# Point mutations in a minibinder against a Caenorhabditis DUF4440 domain-containing protein

The target is a DUF4440 domain-containing protein from Caenorhabditis.

Target sequence: MVSKMMQTCEDPSELKKILAPYFEGFNRTTEIADAEGSMKFMHPQGVIVQKDTTSTFGKEALTDLFKRWYDFTGPYYFNRYDEKYSGGGDYIVVEAKMELEKVGGNEVFLRGDVMHIWKKEQDKWLMFYEQYHVDS

Starting binder sequence: HITRAEALAKIKEKAKDEFTEKEFAAFLKELLGDGPLRSDLDFLVEVRDEVYGSLRRQGSEHSKKKGRNVFAALLTLVAR

Predicted structure:
């Protein structure tokens, strides 16, 4: 396992370049509150977890989550910073600080940490796992 | 089941305390139980506007952080 991971581990800047269009695309969907669009970036067996609180699994539940979420939040900017990229082969792990900022105002309504695991399926990357923690 | 007006009043009173997101989420779940308000998006939006909105308007970094904790707690009910 270690040898294979070392052979497939990539430079963090290259991993960032791979995921950049996917994060840009996903962020565009949050900026217009497009739940169906957001689900296109999720793996159909993906999971979104609020640490120690809730988890949502799979295509139907995740689509419903995005619809209810955007109905409550409205459109927002998903700002990631202090990003750390790792992994290789068919998996990229991203750890970052996040701020969700309402479109049309200077209103950060949620702040914390997020972790994404992206899984490569054929010629595209899908978000397989997301965990976030809200700063107390 | 607690009425909408009673629930909002109790949430406003709780918002005067100190709390983490998890503590406020637990408070909301205890207060609302399995009643209809827990998943009533119109009610959750009203709590956002009245409670989160008030904390945001106070303007201090402390009040804004409390507001984000309220917003996050409401999102746990949205996510179910």
């Amino acid at each position: 396992m270690v040898s294979k991971m070392m052979q497939t581990c990539e430079d963090p800047s290259e991993l960032k370049k791979i995921l950049a269009p996917y994060f840009e695309g996903f962020n565009r969907t949050t900026e217009i509150a497009d739940a169906e669009g957001s689900m296109k970036f999720m793996h159909p067996q993906g999971v979104i977890v609020q640490k120690d609180t809730t988890s949502t699994f799979g295509k139907e539940a995740l689509t419903d989550l995005f619809k209810r979420w955007y109905d409550f939040t409205g459109p927002y900017y998903f700002n990631r910073y202090d990003e750390k990229y790792s992994g290789g082969g068919d998996y990229i792990v991203v750890e970052a600080k996040m701020e969700l900022e309402k479109v049309g105002g200077n209103e950060v309504f949620l702040r914390g940490d997020v972790m994404h695991i992206w899984k490569k399926e054929q010629d595209k990357w899908l978000m397989f796992y997301e965990q976030y923690h809200v700063d107390s | 089941h607690i009425t909408r007006a009673e629930a909002l009043a109790k949430i406003k009173e709780k918002a005067k305390d100190e709390f983490t997101e998890k503590e406020f989420a637990a408070f909301l779940k205890e207060l609302l139980g399995d009643g209809p308000l827990r998943s009533d998006l119109d009610f959750l939006v009203e709590v956002r506007d009245e409670v989160y909105g008030s904390l945001r308007r106070q303007g201090s970094e402390h009040s804004k952080k409390k507001g984000r904790n309220v917003f996050a707690a409401l999102l746990t009910l949205v996510a179910r």

Every structure and binding outcome here comes from computation rather than experiment.

## 1. L75E

Binder L75, in helix 4, rests against target W69, F72 and L110. Introducing L75E brings a large decline in predicted binding, and the starting design remains the incumbent. The variant cannot be placed reliably on the target, probably because a carboxylate is costly to bury among aromatic and aliphatic side chains.

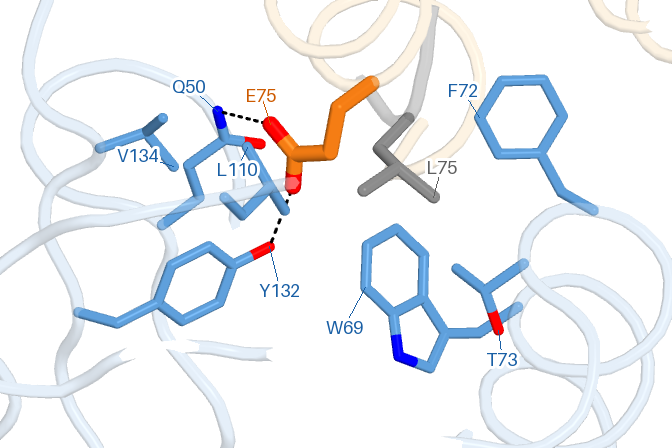
L75E near target W69, F72 and L110, with the old side chain in gray, the new one in orange and target residues in blue. These views use one predicted model apiece and draw its polar contacts as dashes; only those that persist from model to model count as bonds in the text.

## 2. F71Y

Binder F71, also in helix 4, contacts target F72, T73 and F109. F71Y greatly improves predicted affinity and is carried forward. The tyrosine meets the same residues, so the contacts do not explain the gain. Its hydroxyl may suit a partly polar environment while the ring preserves the aromatic packing.

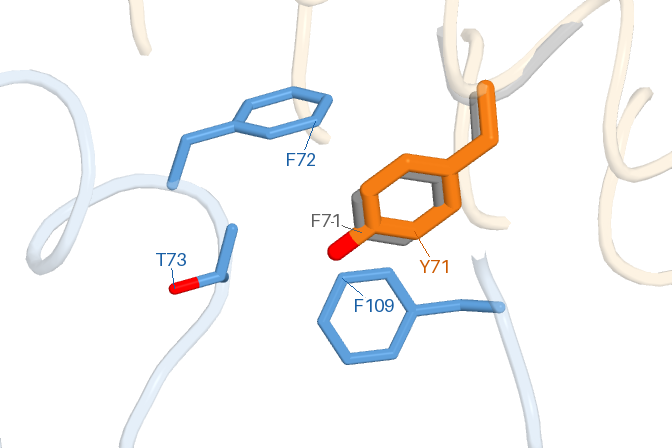
F71Y beside target F72, T73 and F109.

## 3. N69G

Binder N69, in helix 4, only grazes target D135 and S136. The binder bearing N69G is predicted to hold the target far more weakly than the incumbent. Glycine makes no lasting contact, binder T20 leaves target S136, and binder R56 loses its hydrogen bond to the target N106 backbone. Glycine's flexibility may destabilize the helix and disturb the wider interface.

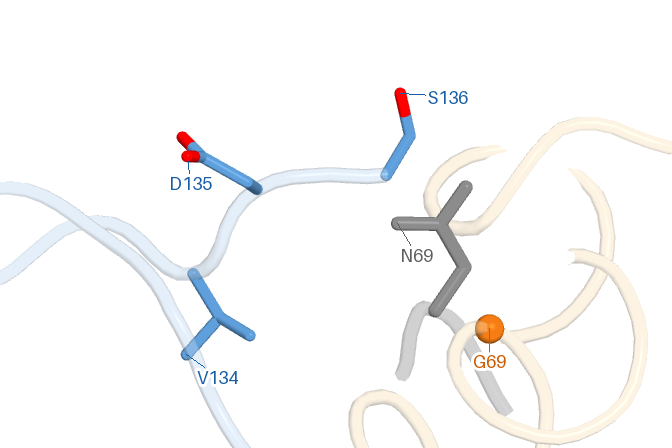
N69G with target V134, D135 and S136.

## 4. R48K

Binder R48, in helix 3, lies against target F72 and hydrogen-bonds to its backbone. When R48K is introduced into the incumbent, modelled binding declines sharply, so arginine stays.

Lysine keeps both interactions but puts its positive charge near target K102. Binder T20 and L41 lose their packing on target S136 and F72, respectively, and binder R56 loses its bond to target N106. Repulsion and a shifted fit could both contribute.

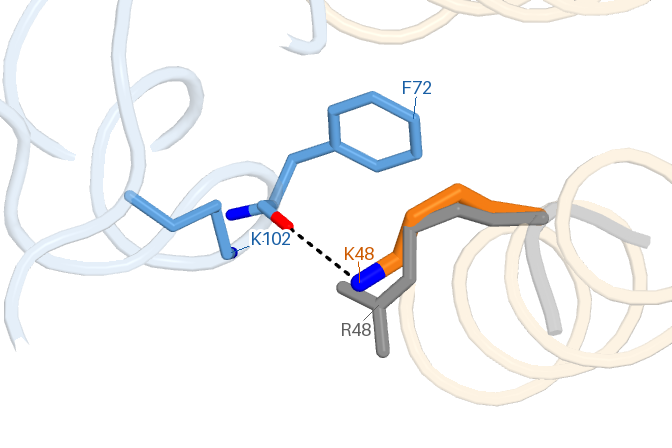
R48K with target F72 and K102.

## 5. L74Y

Binder L74, in helix 4, also touches target F72. The L74Y variant is expected to be much less able to bind, and it is set aside. No dependable bound arrangement emerges, which suggests that the space beside target F72 cannot take a larger, more rigid side chain with a polar tip.

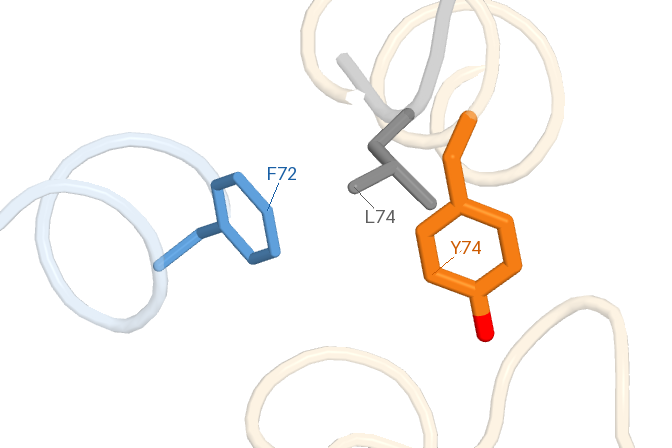
L74Y near target F72, with the variant overlaid on the earlier design's pose.

## 6. R80E

Binder R80, in the C-terminal loop, lies against the similarly charged target R68. Introducing R80E yields an improvement in predicted binding, and the variant becomes the incumbent.

Glutamate contacts target T54, and binder T76 gains a hydrogen bond to target Q50. Binder T20, R68 and Y71 give up contacts with target S136, L110 and T73, respectively. No salt bridge appears, so relief of repulsion is a likelier explanation than new charge pairing.

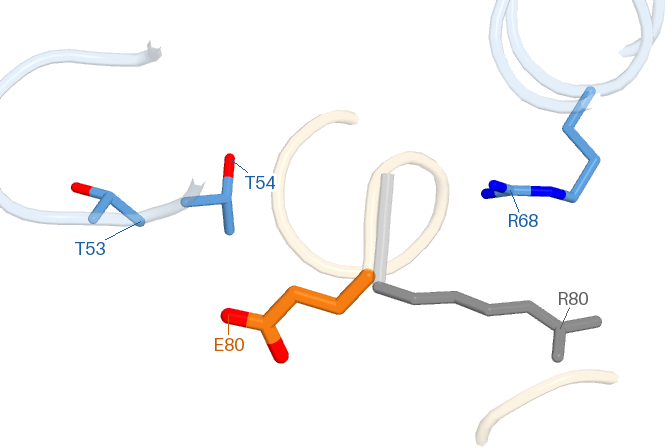
R80E among target T53, T54 and R68.

## 7. R68I

The binder's own R68, in helix 4, leans on target F109 and R111, close to the latter's positive charge. R68I greatly weakens predicted affinity and is not kept.

Isoleucine merely brushes target F109, L110, R111, V134 and D135. Binder V45 loses target F72, binder R48 approaches the positive target K102, and binder T76 picks up target T53. A short, branched side chain probably lacks the reach this position needs.

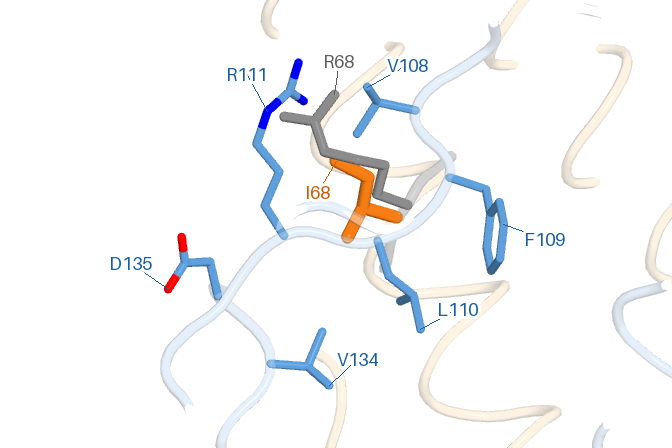
R68I facing target F109, L110, R111 and V134.

## 8. R68M

This step puts methionine in place of the same arginine, which contacts target F109 and R111. The binder bearing R68M is predicted to bind far worse than the incumbent, which stands.

Methionine touches target V108 and R111 but does not settle on F109, while binder T76 gains target T53. Arginine's length and polar end may be worth more than removing the like-charge pair.

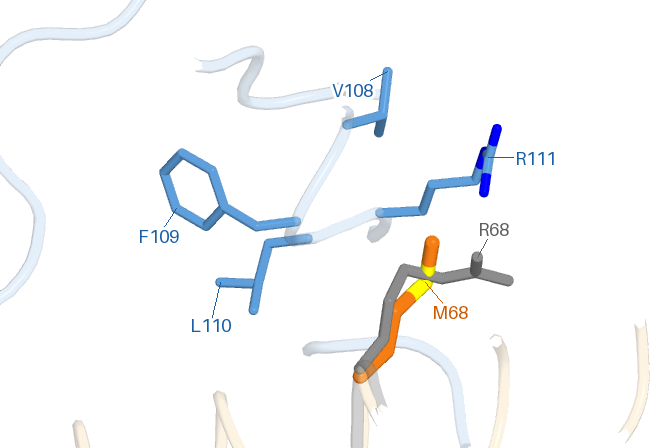
R68M facing target V108, F109, L110 and R111.

## 9. E21S

In the incumbent, binder E21 in helix 2 makes only glancing contact with target Q50. When E21S is introduced, computed binding improves, and the mutation is retained.

Serine forms hydrogen bonds with target S136, including one through its own backbone. Binder T20 regains target S136, and binder L75 and A79 reach target T73 and W69, respectively, although binder K65 stops packing against S136. The smaller, neutral residue plausibly lets the end of the target chain settle closer.

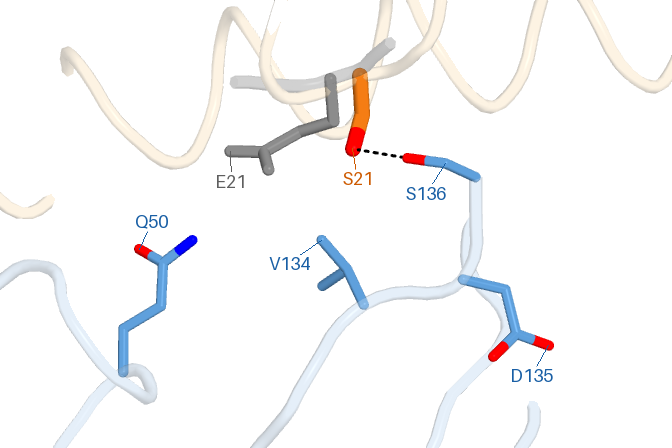
E21S with target Q50, D135 and S136.

## 10. L41F

Binder L41, in helix 3, sits against target D71 and F72. The L41F variant is expected to be about as able to bind as the incumbent, so leucine stays. The ring keeps both partners, but binder L44 loses target F72 and binder A79 loses target W69. The added bulk may simply displace other packing.

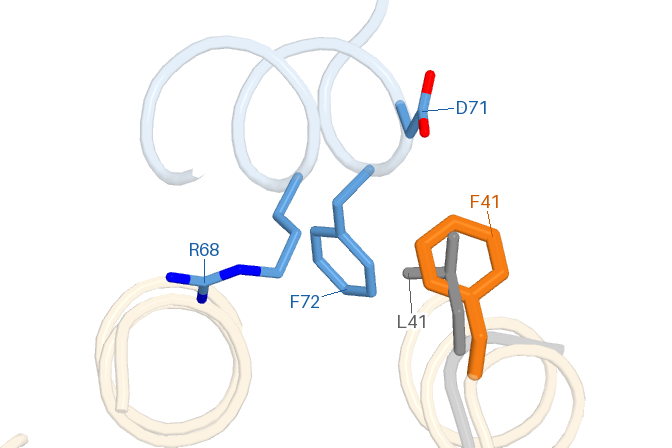
L41F beside target R68, D71 and F72.

## 11. T76L

Binder T76, in helix 4, hydrogen-bonds to target Q50. Introducing T76L produces no appreciable shift in predicted binding, and the incumbent stands. Leucine exchanges the hydrogen bond for contact with target T53. Either the two interactions are of similar value or neither contributes much.

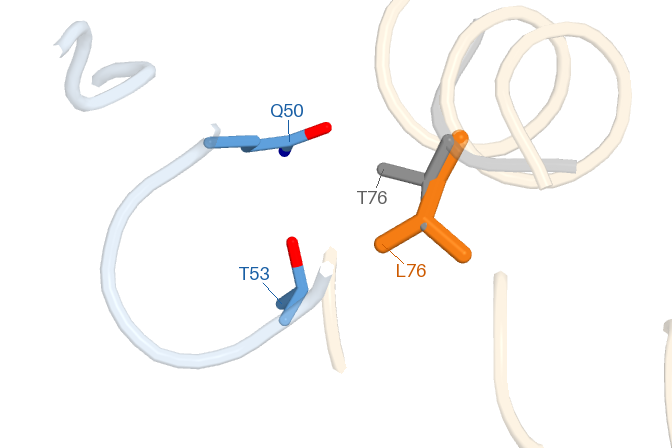
T76L with target Q50 and T53.

## 12. T76S

Serine keeps the hydroxyl of binder T76, the partner of target Q50, but lacks its methyl group. T76S leaves predicted affinity essentially as is and is not adopted. Serine only skims target Q50 and T53. Since the hydrogen bond goes without replacement or evident cost, it probably adds little.

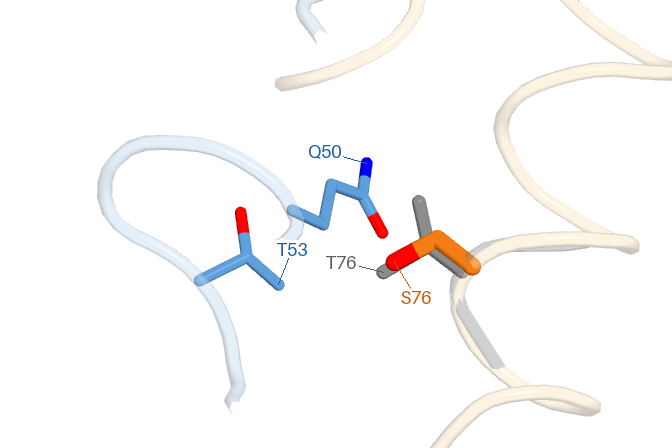
T76S with target Q50 and T53.

## 13. R68F

Binder R68 now contacts target V108, F109 and R111, still near the charge of R111. The binder bearing R68F is predicted to bind less well than the incumbent, and arginine is kept.

Phenylalanine retains those partners and adds target L110. Binder Y52 gains target F109, binder E61 forms a salt bridge with target R111, and the binder A72 backbone bonds to target Q50. However, binder S21 loses its hydrogen bonds to target S136, and binder L75 leaves target T73. The flat ring may mimic arginine's packing only in part, with local gains offset by a poorer fit elsewhere.

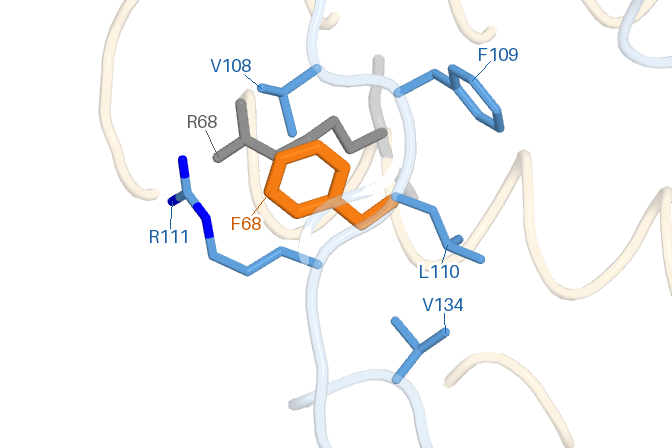
R68F facing target V108, F109, L110 and R111.

## 14. T76H

This step replaces binder T76, hydrogen-bonded to target Q50, with a larger polar residue. When T76H is introduced, modelled binding holds steady, and the incumbent is unchanged. Histidine both bonds to target Q50 and touches target T53. Combining the two brings no clear benefit, which suggests that this position carries little of the interface.

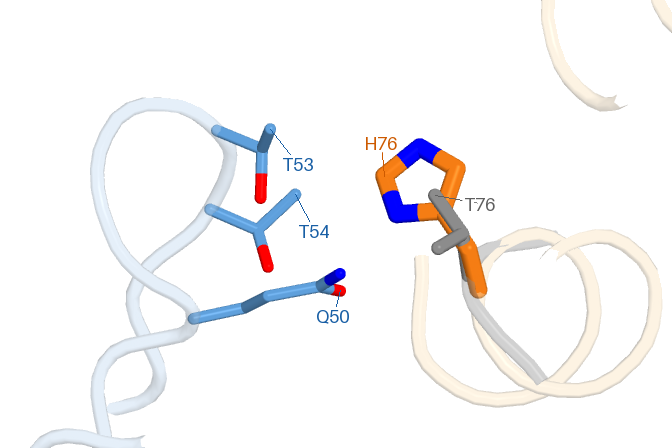
T76H with target Q50, T53 and T54.

## 15. A72T

Binder A72, in helix 4, contacts target V134. The A72T variant is expected to bind about as well as the incumbent and is not carried forward. Threonine keeps V134 and adds target L110, but binder L75 loses L110 and binder S21 loses a hydrogen bond to target S136. The gains and losses appear to cancel.

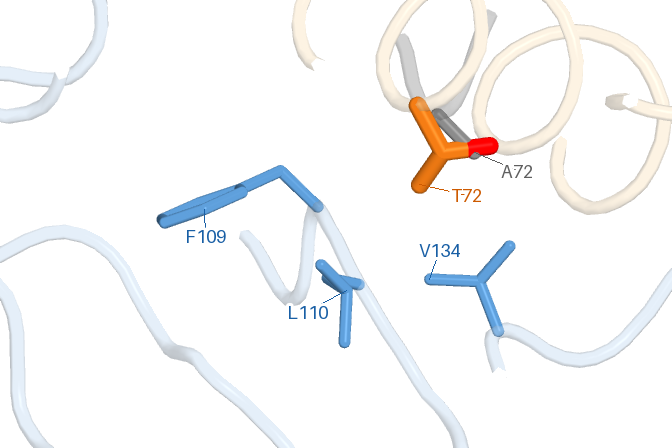
A72T near target F109, L110 and V134.

## 16. Q58E

Binder Q58, in helix 3, has no persistent contact with the target. Introducing Q58E gives no real change in predicted binding, so glutamine stays. Glutamate likewise finds no partner, and its charge is probably too far from the target to matter.

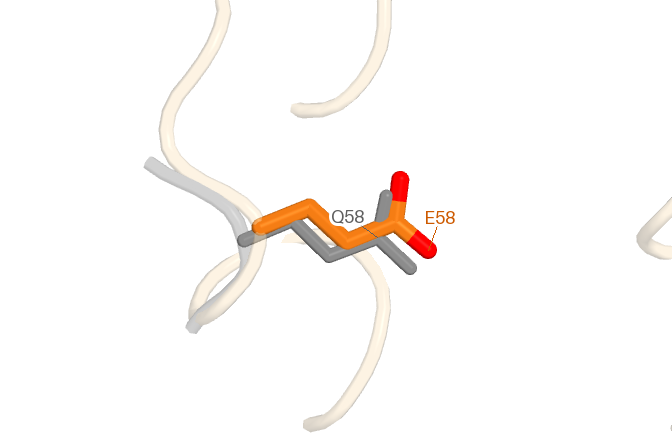
Q58E, with no target residue near enough to be drawn.

## The final design and what the target wants

The best design in the series is E21S/F71Y/R80E. It is predicted to bind far better than the starting design, and its interface is modelled with confidence.

Final binder sequence: HITRAEALAKIKEKAKDEFTSKEFAAFLKELLGDGPLRSDLDFLVEVRDEVYGSLRRQGSEHSKKKGRNVYAALLTLVAE

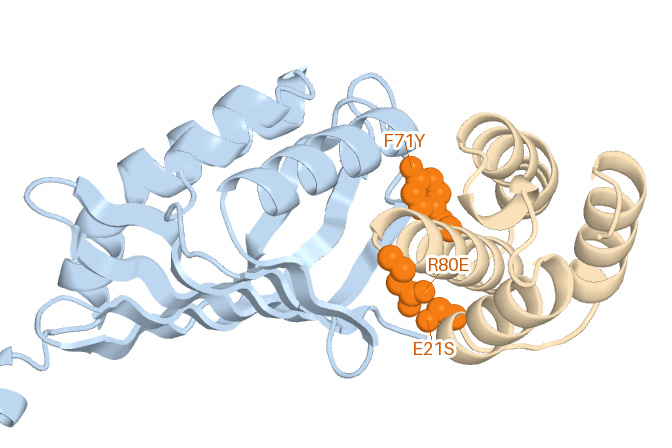
The whole final complex, with the target in pale blue, the binder in pale orange and the side chains of E21S/F71Y/R80E as orange spheres.

The predictions favor a binder that encloses target F72 with helices 3 and 4. Binder L41, L44, V45, L74, L75 and V78 supply aliphatic packing, and binder R48 bonds to the F72 backbone. At binder position 71, which spans target F72 and F109, tyrosine is strongly preferred to phenylalanine.

Around this core, the models favor a small hydrogen-bonding residue at binder position 21 for target S136, and glutamate over arginine at position 80, near target R68. Binder position 68 does best with arginine among the residues tried, despite the nearby target R111. Binder Y52 and R56 engage target E107, though neither is varied here. Binder positions 41, 58, 72 and 76 tolerate the tested mutations without predicted gain.

The predictions argue against a buried charge at binder position 75, tyrosine at 74, glycine at 69, lysine at 48 and hydrophobic replacements at 68. They also favor judging each mutation across the whole interface, because a new local contact often comes with a loss elsewhere.